Client: The target is the Cupin 2 conserved barrel domain protein from Actinomycetes.

Target sequence: MPGRVWLQLNPGVRLKPRRVKGRTVIPLTQQPGTTQAWKIVIPTTKSNPEPRSHEGHEWLYVLSGRMRLVLGDRDLTLQPGEVVEFDTRIPHWFGSTGHEPAEVLSLFGRHGEETHTRAIGDSTPH

Starting binder: GRVNGIDYDIRVEVDAEGRRYLFIEVTTPDGIRRLLAFDVTGWPPEVIARLARETLEYMLRVAQ

Co-folded model of the target and the binder:
């Protein structure tokens, strides 16, 4: 069964959520390395996007709700099942649409967790 | 464009600072989008075209 991991369904393993810039982040990978995976819970909030650029590569996959993505000159709303993969040197920001919470899977590599944290959109309602 | 019920769109865009981006979007028959973007600033046009073709071919395969 390719690509399916059900460790969260096993009561012996639980991943601890973290708060990052007003969002709940659940690290999904267990080893330090070049590829990291996070589940990100984006609360409903009004945001003023601040796109940022950095070295790296990232996948975003929407698990539930809708996510706003600013990527280059595009301003998109992604729905569950949609995926974007991009060169993070392109100016980018993702966050709340302002209408509903969202859950997103993020896979990223190179330059580690600190760079990705800066890019996930840290605007909060005033 | 369209292949086997799968819609696709490929664009090269240039921003105000002269950076060049290759965007590829594939929409499955059920309306789900898969997007890919590269920074191709300064790349020769023939290299960009090859990247776009190879990437689109892969994205169409996995969308079927």
């Amino acid at each position: 069964m390719p690509g399916r991991v059900w460790l969260q369904l096993n009561p012996g393993v639980r991943l601890k959520p973290r708060r990052v810039k007003g969002r709940t982040v659940i690290p999904l990978t267990q080893q330090p390395g070049t590829t990291q995976a996070w589940k990100i819970v984006i609360p409903t909030t009004k945001s003023n996007p601040e796109p940022r650029s950095h070295e790296g590569h990232e996948w975003l996959y929407v698990l539930s709700g809708r996510m706003r993505l600013v990527l280059g000159d595009r301003d998109l709303t992604l729905q569950p099942g949609e995926v974007v993969e991009f060169d993070t040197r392109i100016p980018h920001w993702f966050g709340s649409t302002g209408h509903e919470p969202a859950e997103v899977l993020s896979l990223f590599g190179r330059h580690g967790e600190e760079t990705h944290t800066r890019a996930i959109g840290d605007s909060t309602p005033h | 464009g369209r292949v086997n019920g799968i819609d696709y769109d490929i664009r090269v865009e240039v921003d105000a600072e002269g950076r060049r981006y290759l965007f590829i979007e594939v929409t499955t028959p059920d309306g789900i989008r898969r997007l890919l973007a590269f920074d191709v600033t300064g790349w020769p046009p023939e290299v960009i075209a090859r990247l776009a073709r190879e990437t689109l071919e892969y994205m169409l395969r996995v969308a079927q």

Consultant: No binder here has been made or tested; all structures and binding effects are computed.

Client: What happens to binding when the binder carries E13D/L35I/D39A?

Consultant: It is predicted to improve, so this becomes the parent sequence. D13, in binder strand 2, keeps the salt bridge to target R74. In strand 4, I35 keeps the backbone hydrogen bonds to target V83 and E85 and the side-chain contact with V84. Binder D39 only grazes target D87, R89 and I90, whereas A39 rests against D87. Removing an acid beside an acid may help, but no swap can be credited alone.

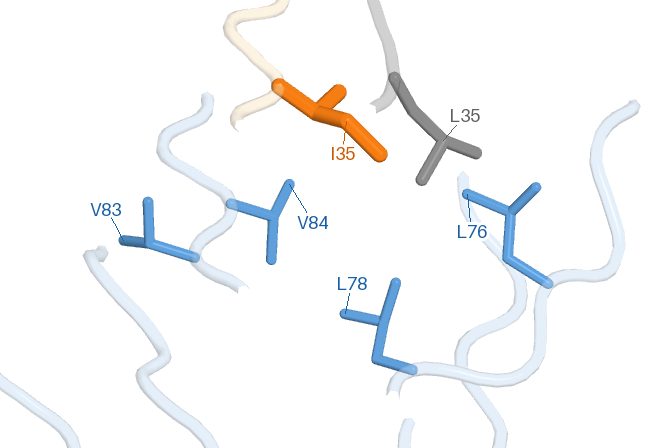
L35I near target L76, L78, V83 and V84, with the old side chain gray, the new one orange and target residues blue. Each close-up shows one of several predicted models, with close polar atoms joined by dashes; the text goes by what most predictions agree on, which may be fewer bonds.

Client: Does R33Y bind more tightly or more loosely than the parent sequence?

Consultant: Far more loosely, by prediction. Binder R33, in strand 4, lies along target E82, forms a salt bridge and a backbone hydrogen bond with it, and also bonds to the backbones of T77 and V83. With tyrosine, no reliable bound arrangement emerges. A neutral ring probably cannot replace arginine's charge and flexible reach.

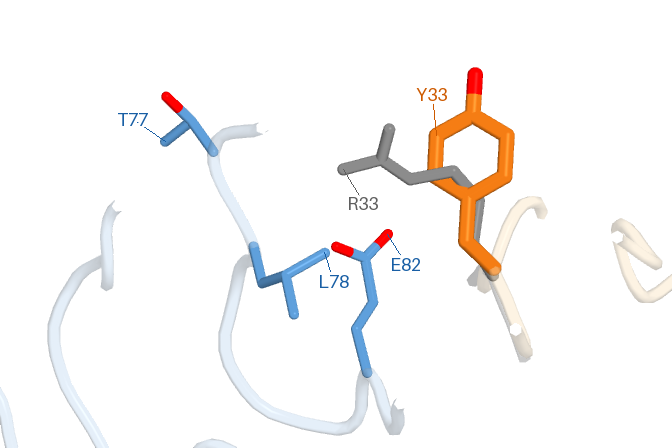
R33Y beside target T77, L78 and E82.

Client: What's W43Y likely to do?

Consultant: Likely nothing to binding, and the parent sequence stays. Neither aromatic residue in this binder loop makes lasting contact with the target.

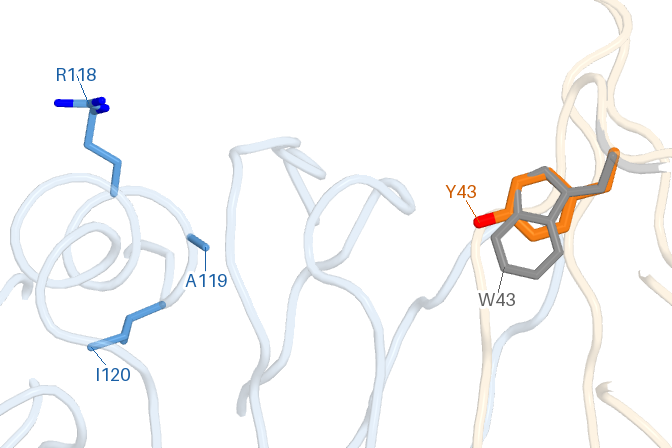
W43Y with target R118, A119 and I120.

Client: Quick check on Y21W/G31H/R33Y: gain, loss or wash?

Consultant: A large predicted loss, with no dependable docking. In the parent sequence, Y21 in strand 3 touches target G72, I90 and P91, and the backbone of G31 in strand 4 bonds to target Q79. R33Y is just as disruptive by itself, so this step says little about the other swaps.

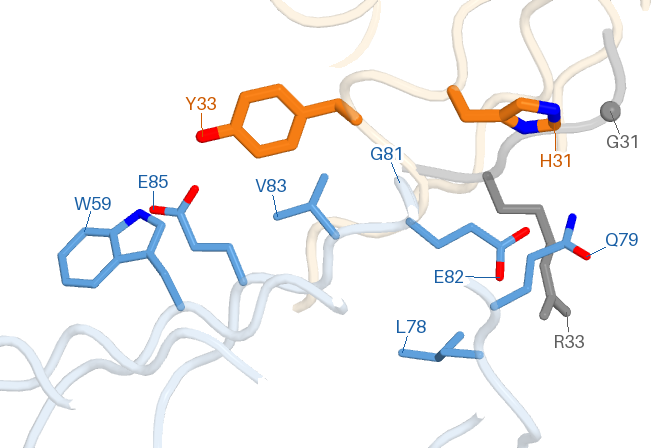
R33Y and G31H, overlaid on the parent pose, near target Q79, G81, E82 and V83.

Client: How would binding shift with F23E?

Consultant: It would likely weaken. F23, in binder strand 3, sits against target L71 and R74. Glutamate gains a salt bridge to R74, as does binder E25, and binder R19 reaches target P91. However, the L71 contact and the bridge from binder D13 disappear, and E23 lies near the target's acidic D73. The new charge pairs apparently cannot make up for the ring.

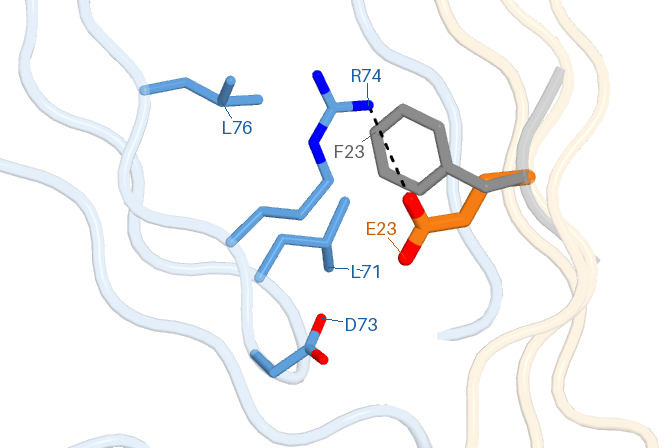
F23E among target L71, D73, R74 and L76.

Client: Is F23R better, worse or the same?

Consultant: Worse, in the model. Arginine still touches target R74, but brings like charges together and gives up L71. Binder D13 again loses its bridge, now touching target D73, and binder R19 again meets P91. Since either charge costs predicted binding, hydrophobic cover for L71 seems to matter here.

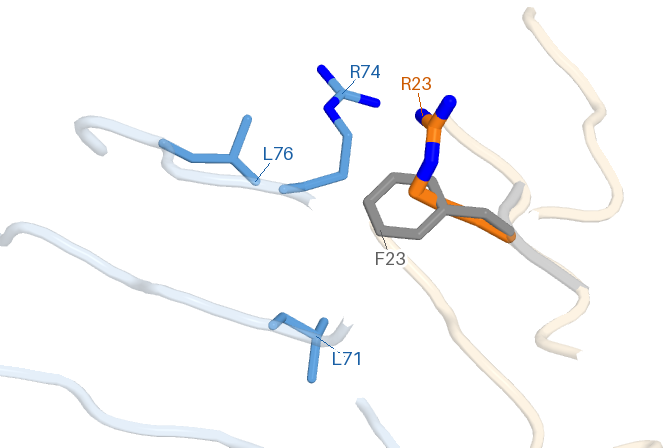
F23R among target L71, R74 and L76.

Client: What happens with L36R?

Consultant: Binding probably improves, and the swap joins the parent sequence. Leucine at this strand 4 position already leans on target E85. Arginine preserves that contact, plausibly through its long aliphatic stem, and adds a salt bridge to the same glutamate.

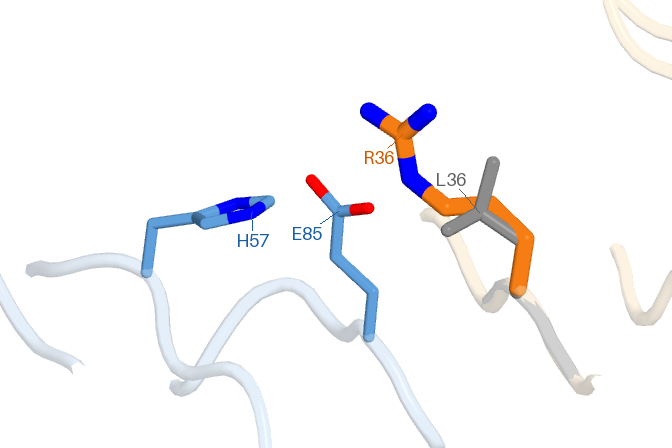
L36R beside target H57 and E85.

Client: Tighter or looser with R33Q?

Consultant: Looser, the prediction says. Glutamine still touches and hydrogen-bonds to target E82 and keeps the backbone pairing with V83, but the salt bridge and the bond to T77 are gone. Binder G31 also loses target Q79, and I32 loses Q79 and G81. Polarity without arginine's length and charge appears insufficient.

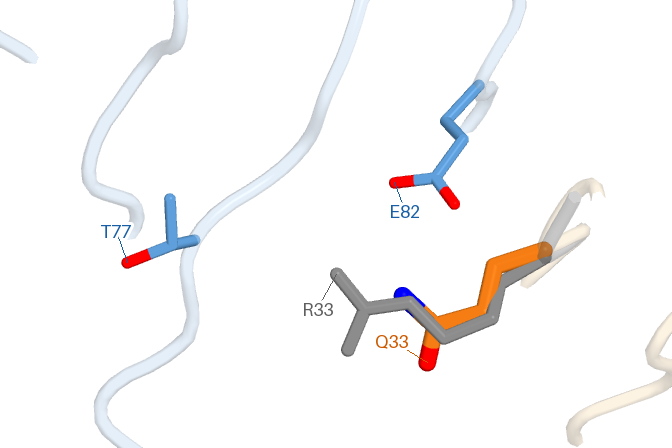
R33Q near target T77 and E82, with the earlier binder overlaid on the new pose.

Client: What's I35Y likely to do?

Consultant: Likely little to binding, so I35 stays. Tyrosine keeps the backbone bonds to target V83 and E85, still touches V84 and also reaches L76. Meanwhile binder G31 and I32 lose their contacts with target Q79, and I32 its contact with G81. The ring seems to fit, with gains and losses perhaps cancelling.

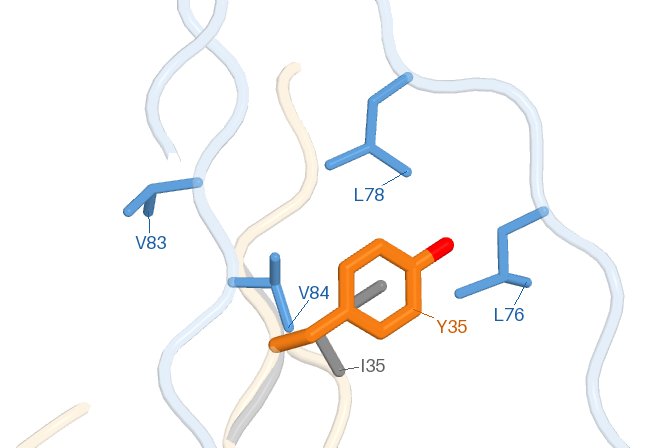
I35Y near target L76, L78, V83 and V84, with the earlier binder overlaid on the new pose.

Client: R33P/A37L/A39V: gain, loss or wash?

Consultant: A heavy predicted loss, leaving no trustworthy complex. All three lie in binder strand 4. Proline removes both the charge that pairs with target E82 and a backbone NH useful for strand pairing. Leucine adds bulk where A37 bonds to the backbones of target E85 and D87 and touches F86, and valine enlarges the residue against D87. The blame cannot be divided from this step.

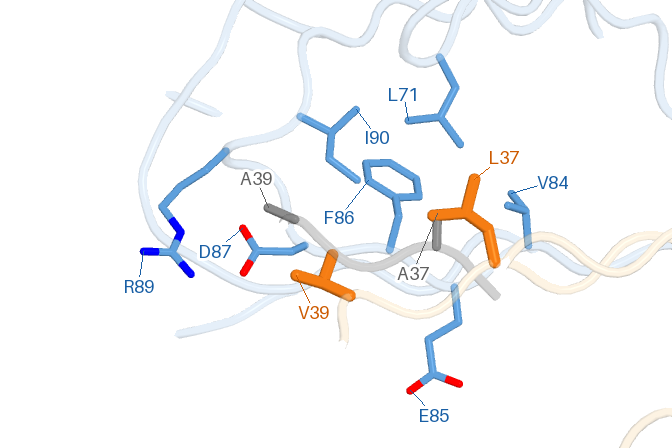
A37L and A39V near target E85, F86, D87 and I90.

Client: How would binding shift with I32D?

Consultant: It would likely weaken. I32, in binder strand 4, lies across target Q79, G81 and E82. Aspartate gives up that packing and places a negative charge near E82, while binder G31 loses its bond to Q79. Lost coverage and repulsion probably both contribute.

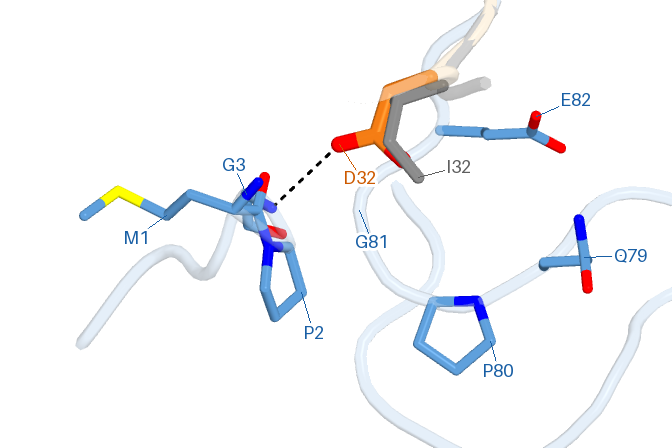
I32D near target Q79, P80, G81 and E82.

Client: Is A37E better, worse or the same?

Consultant: Much worse, by prediction, with no convincing bound position. Alanine's methyl group sits against target F86, where the backbones pair closely. Glutamate may be too large for that space, and its charge would lie near the target's acidic E85 and D87.

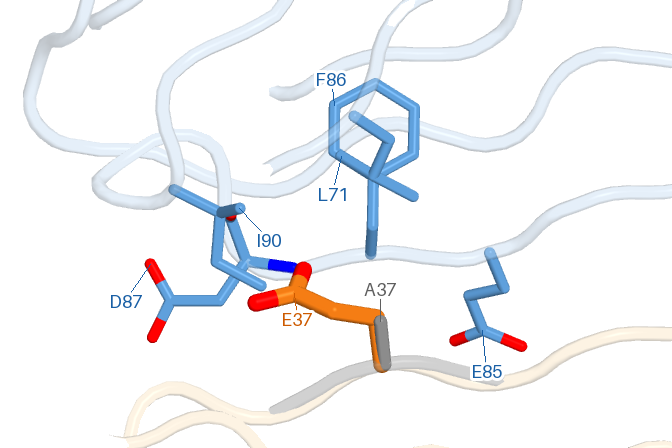
A37E, overlaid on the parent pose, near target L71, E85, F86, D87 and I90.

Client: What happens with R33T?

Consultant: Binding probably deteriorates. Of arginine's contacts, threonine retains only the backbone hydrogen bond with target E82. Binder I32 also leaves target G81, and a new bridge from binder E25 to target R74 does not appear to compensate. Like glutamine and tyrosine, threonine lacks the long, positive side chain this spot seems to need.

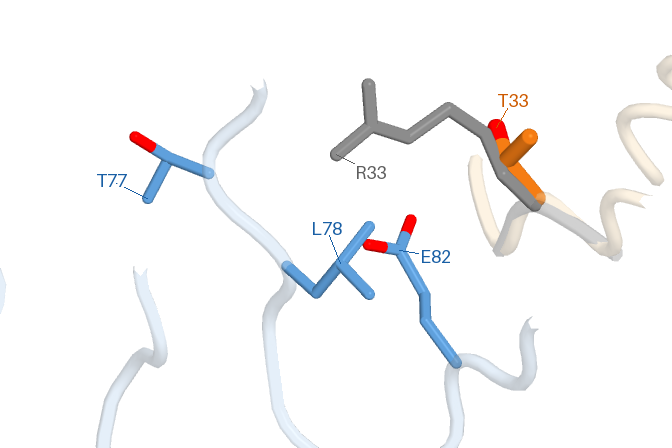
R33T beside target T77, L78 and E82.

Client: Tighter or looser with D15E/R34E/I35L?

Consultant: Looser, as modelled. In binder strand 2, D15 hardly reaches target D73, but the longer E15 brings its like charge close. E34 still touches target V83, and L35 keeps the same partners as isoleucine. Binder G31 and I32 lose target Q79. Extra acid facing an acid-rich surface is a plausible cause, though no swap is isolated.

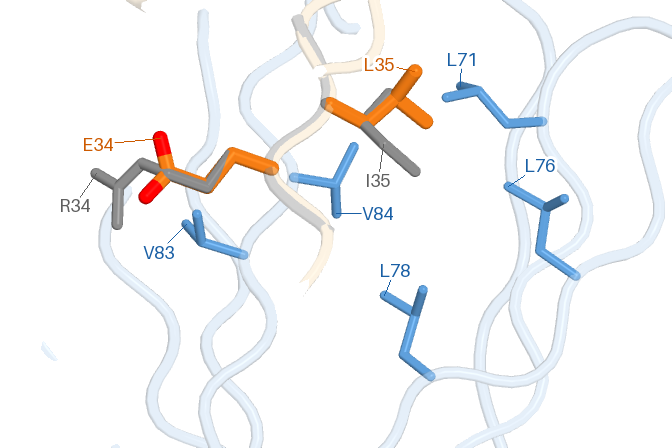
I35L and R34E near target L76, L78, V83 and V84.

Client: What's Y21F likely to do?

Consultant: Likely nothing to binding, so Y21 stays. Either ring meets the target's loop residues G72, I90 and P91, which suggests the hydroxyl is dispensable. Binder R19 picks up a contact with P91, without evident benefit.

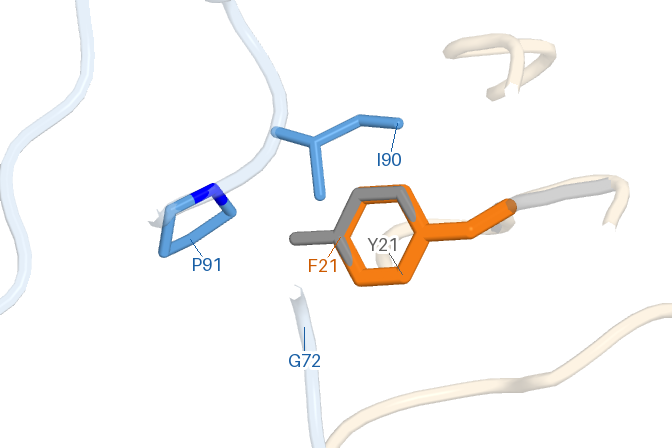
Y21F near target G72, I90 and P91, with the earlier binder overlaid on the new pose.

Client: A37F: gain, loss or wash?

Consultant: A large predicted loss, and the binder finds no credible placement. Phenylalanine is uncharged and could in principle suit target F86, yet it fares as poorly as glutamate. Size is the likelier shared problem: a big side chain may keep the binder's backbone from reaching target E85 and D87.

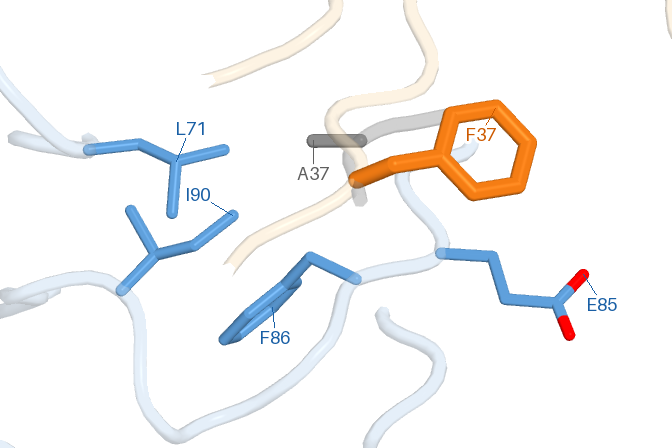
A37F, overlaid on the parent pose, near target L71, E85, F86 and I90.

Client: How would binding shift with V47E?

Consultant: It would probably strengthen, and the swap enters the parent sequence. Neither residue at this position in binder helix 1 touches the target consistently. Binder R11 no longer sits close to the like-charged target R74, but the contacts do not show how V47E would cause that, so the gain is largely unexplained.

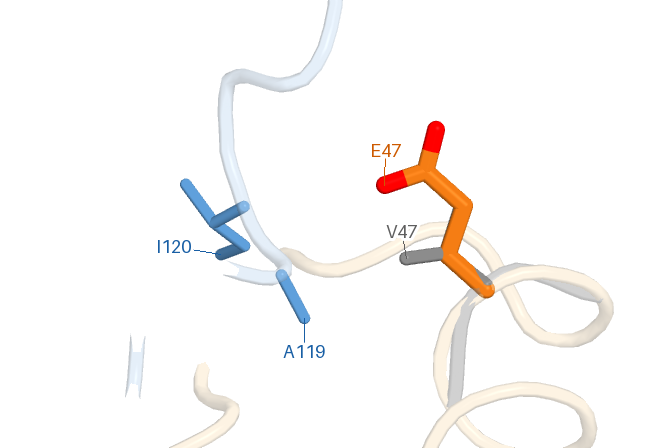
V47E with target A119 and I120, the earlier binder overlaid on the new pose.

Client: Which design comes out best overall?

Consultant: The one carrying E13D/L35I/L36R/D39A/V47E. It is predicted to bind far better than the starting binder, with a confidently modelled interface.

Final sequence: GRVNGIDYDIRVDVDAEGRRYLFIEVTTPDGIRRIRAFAVTGWPPEEIARLARETLEYMLRVAQ

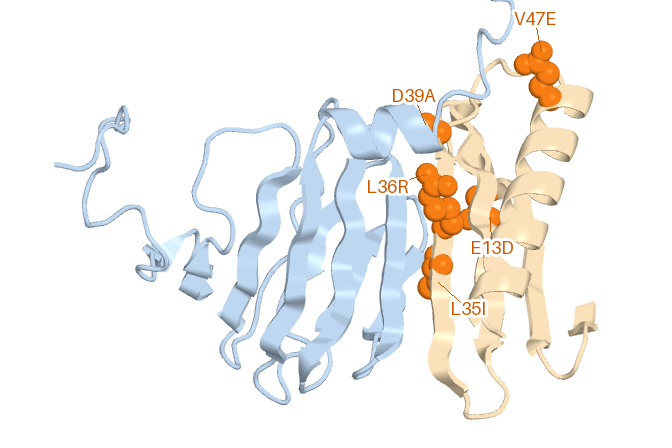
The whole final complex, with the target pale blue, the binder pale orange and side chains that differ from the start as orange spheres.

Client: So what does this target want from a binder?

Consultant: The predictions favor a strand that pairs with the target's backbone from V83 to D87, through binder positions 33, 35 and 37. Along it, they favor arginine at 33 for target E82 and at 36 for E85, and a residue as small as alanine at 37. Position 35 accommodates isoleucine or tyrosine against target V84, and isoleucine at 32 covers Q79 to E82.

From the neighboring strands, they favor phenylalanine at 23 against target L71 and R74, and tyrosine or phenylalanine at 21 against I90 and P91. The best design also has an acid at 13 bridging to target R74 and alanine at 39 beside D87, though neither is assessed alone, and glutamate at 47 helps for unclear reasons.

The predictions argue against replacing R33, enlarging A37, putting either charge at 23, or adding an acid near target E82 and possibly D73. A new salt bridge looks worthwhile when it preserves the existing packing, as at 36, but not when it sacrifices it, as at 23.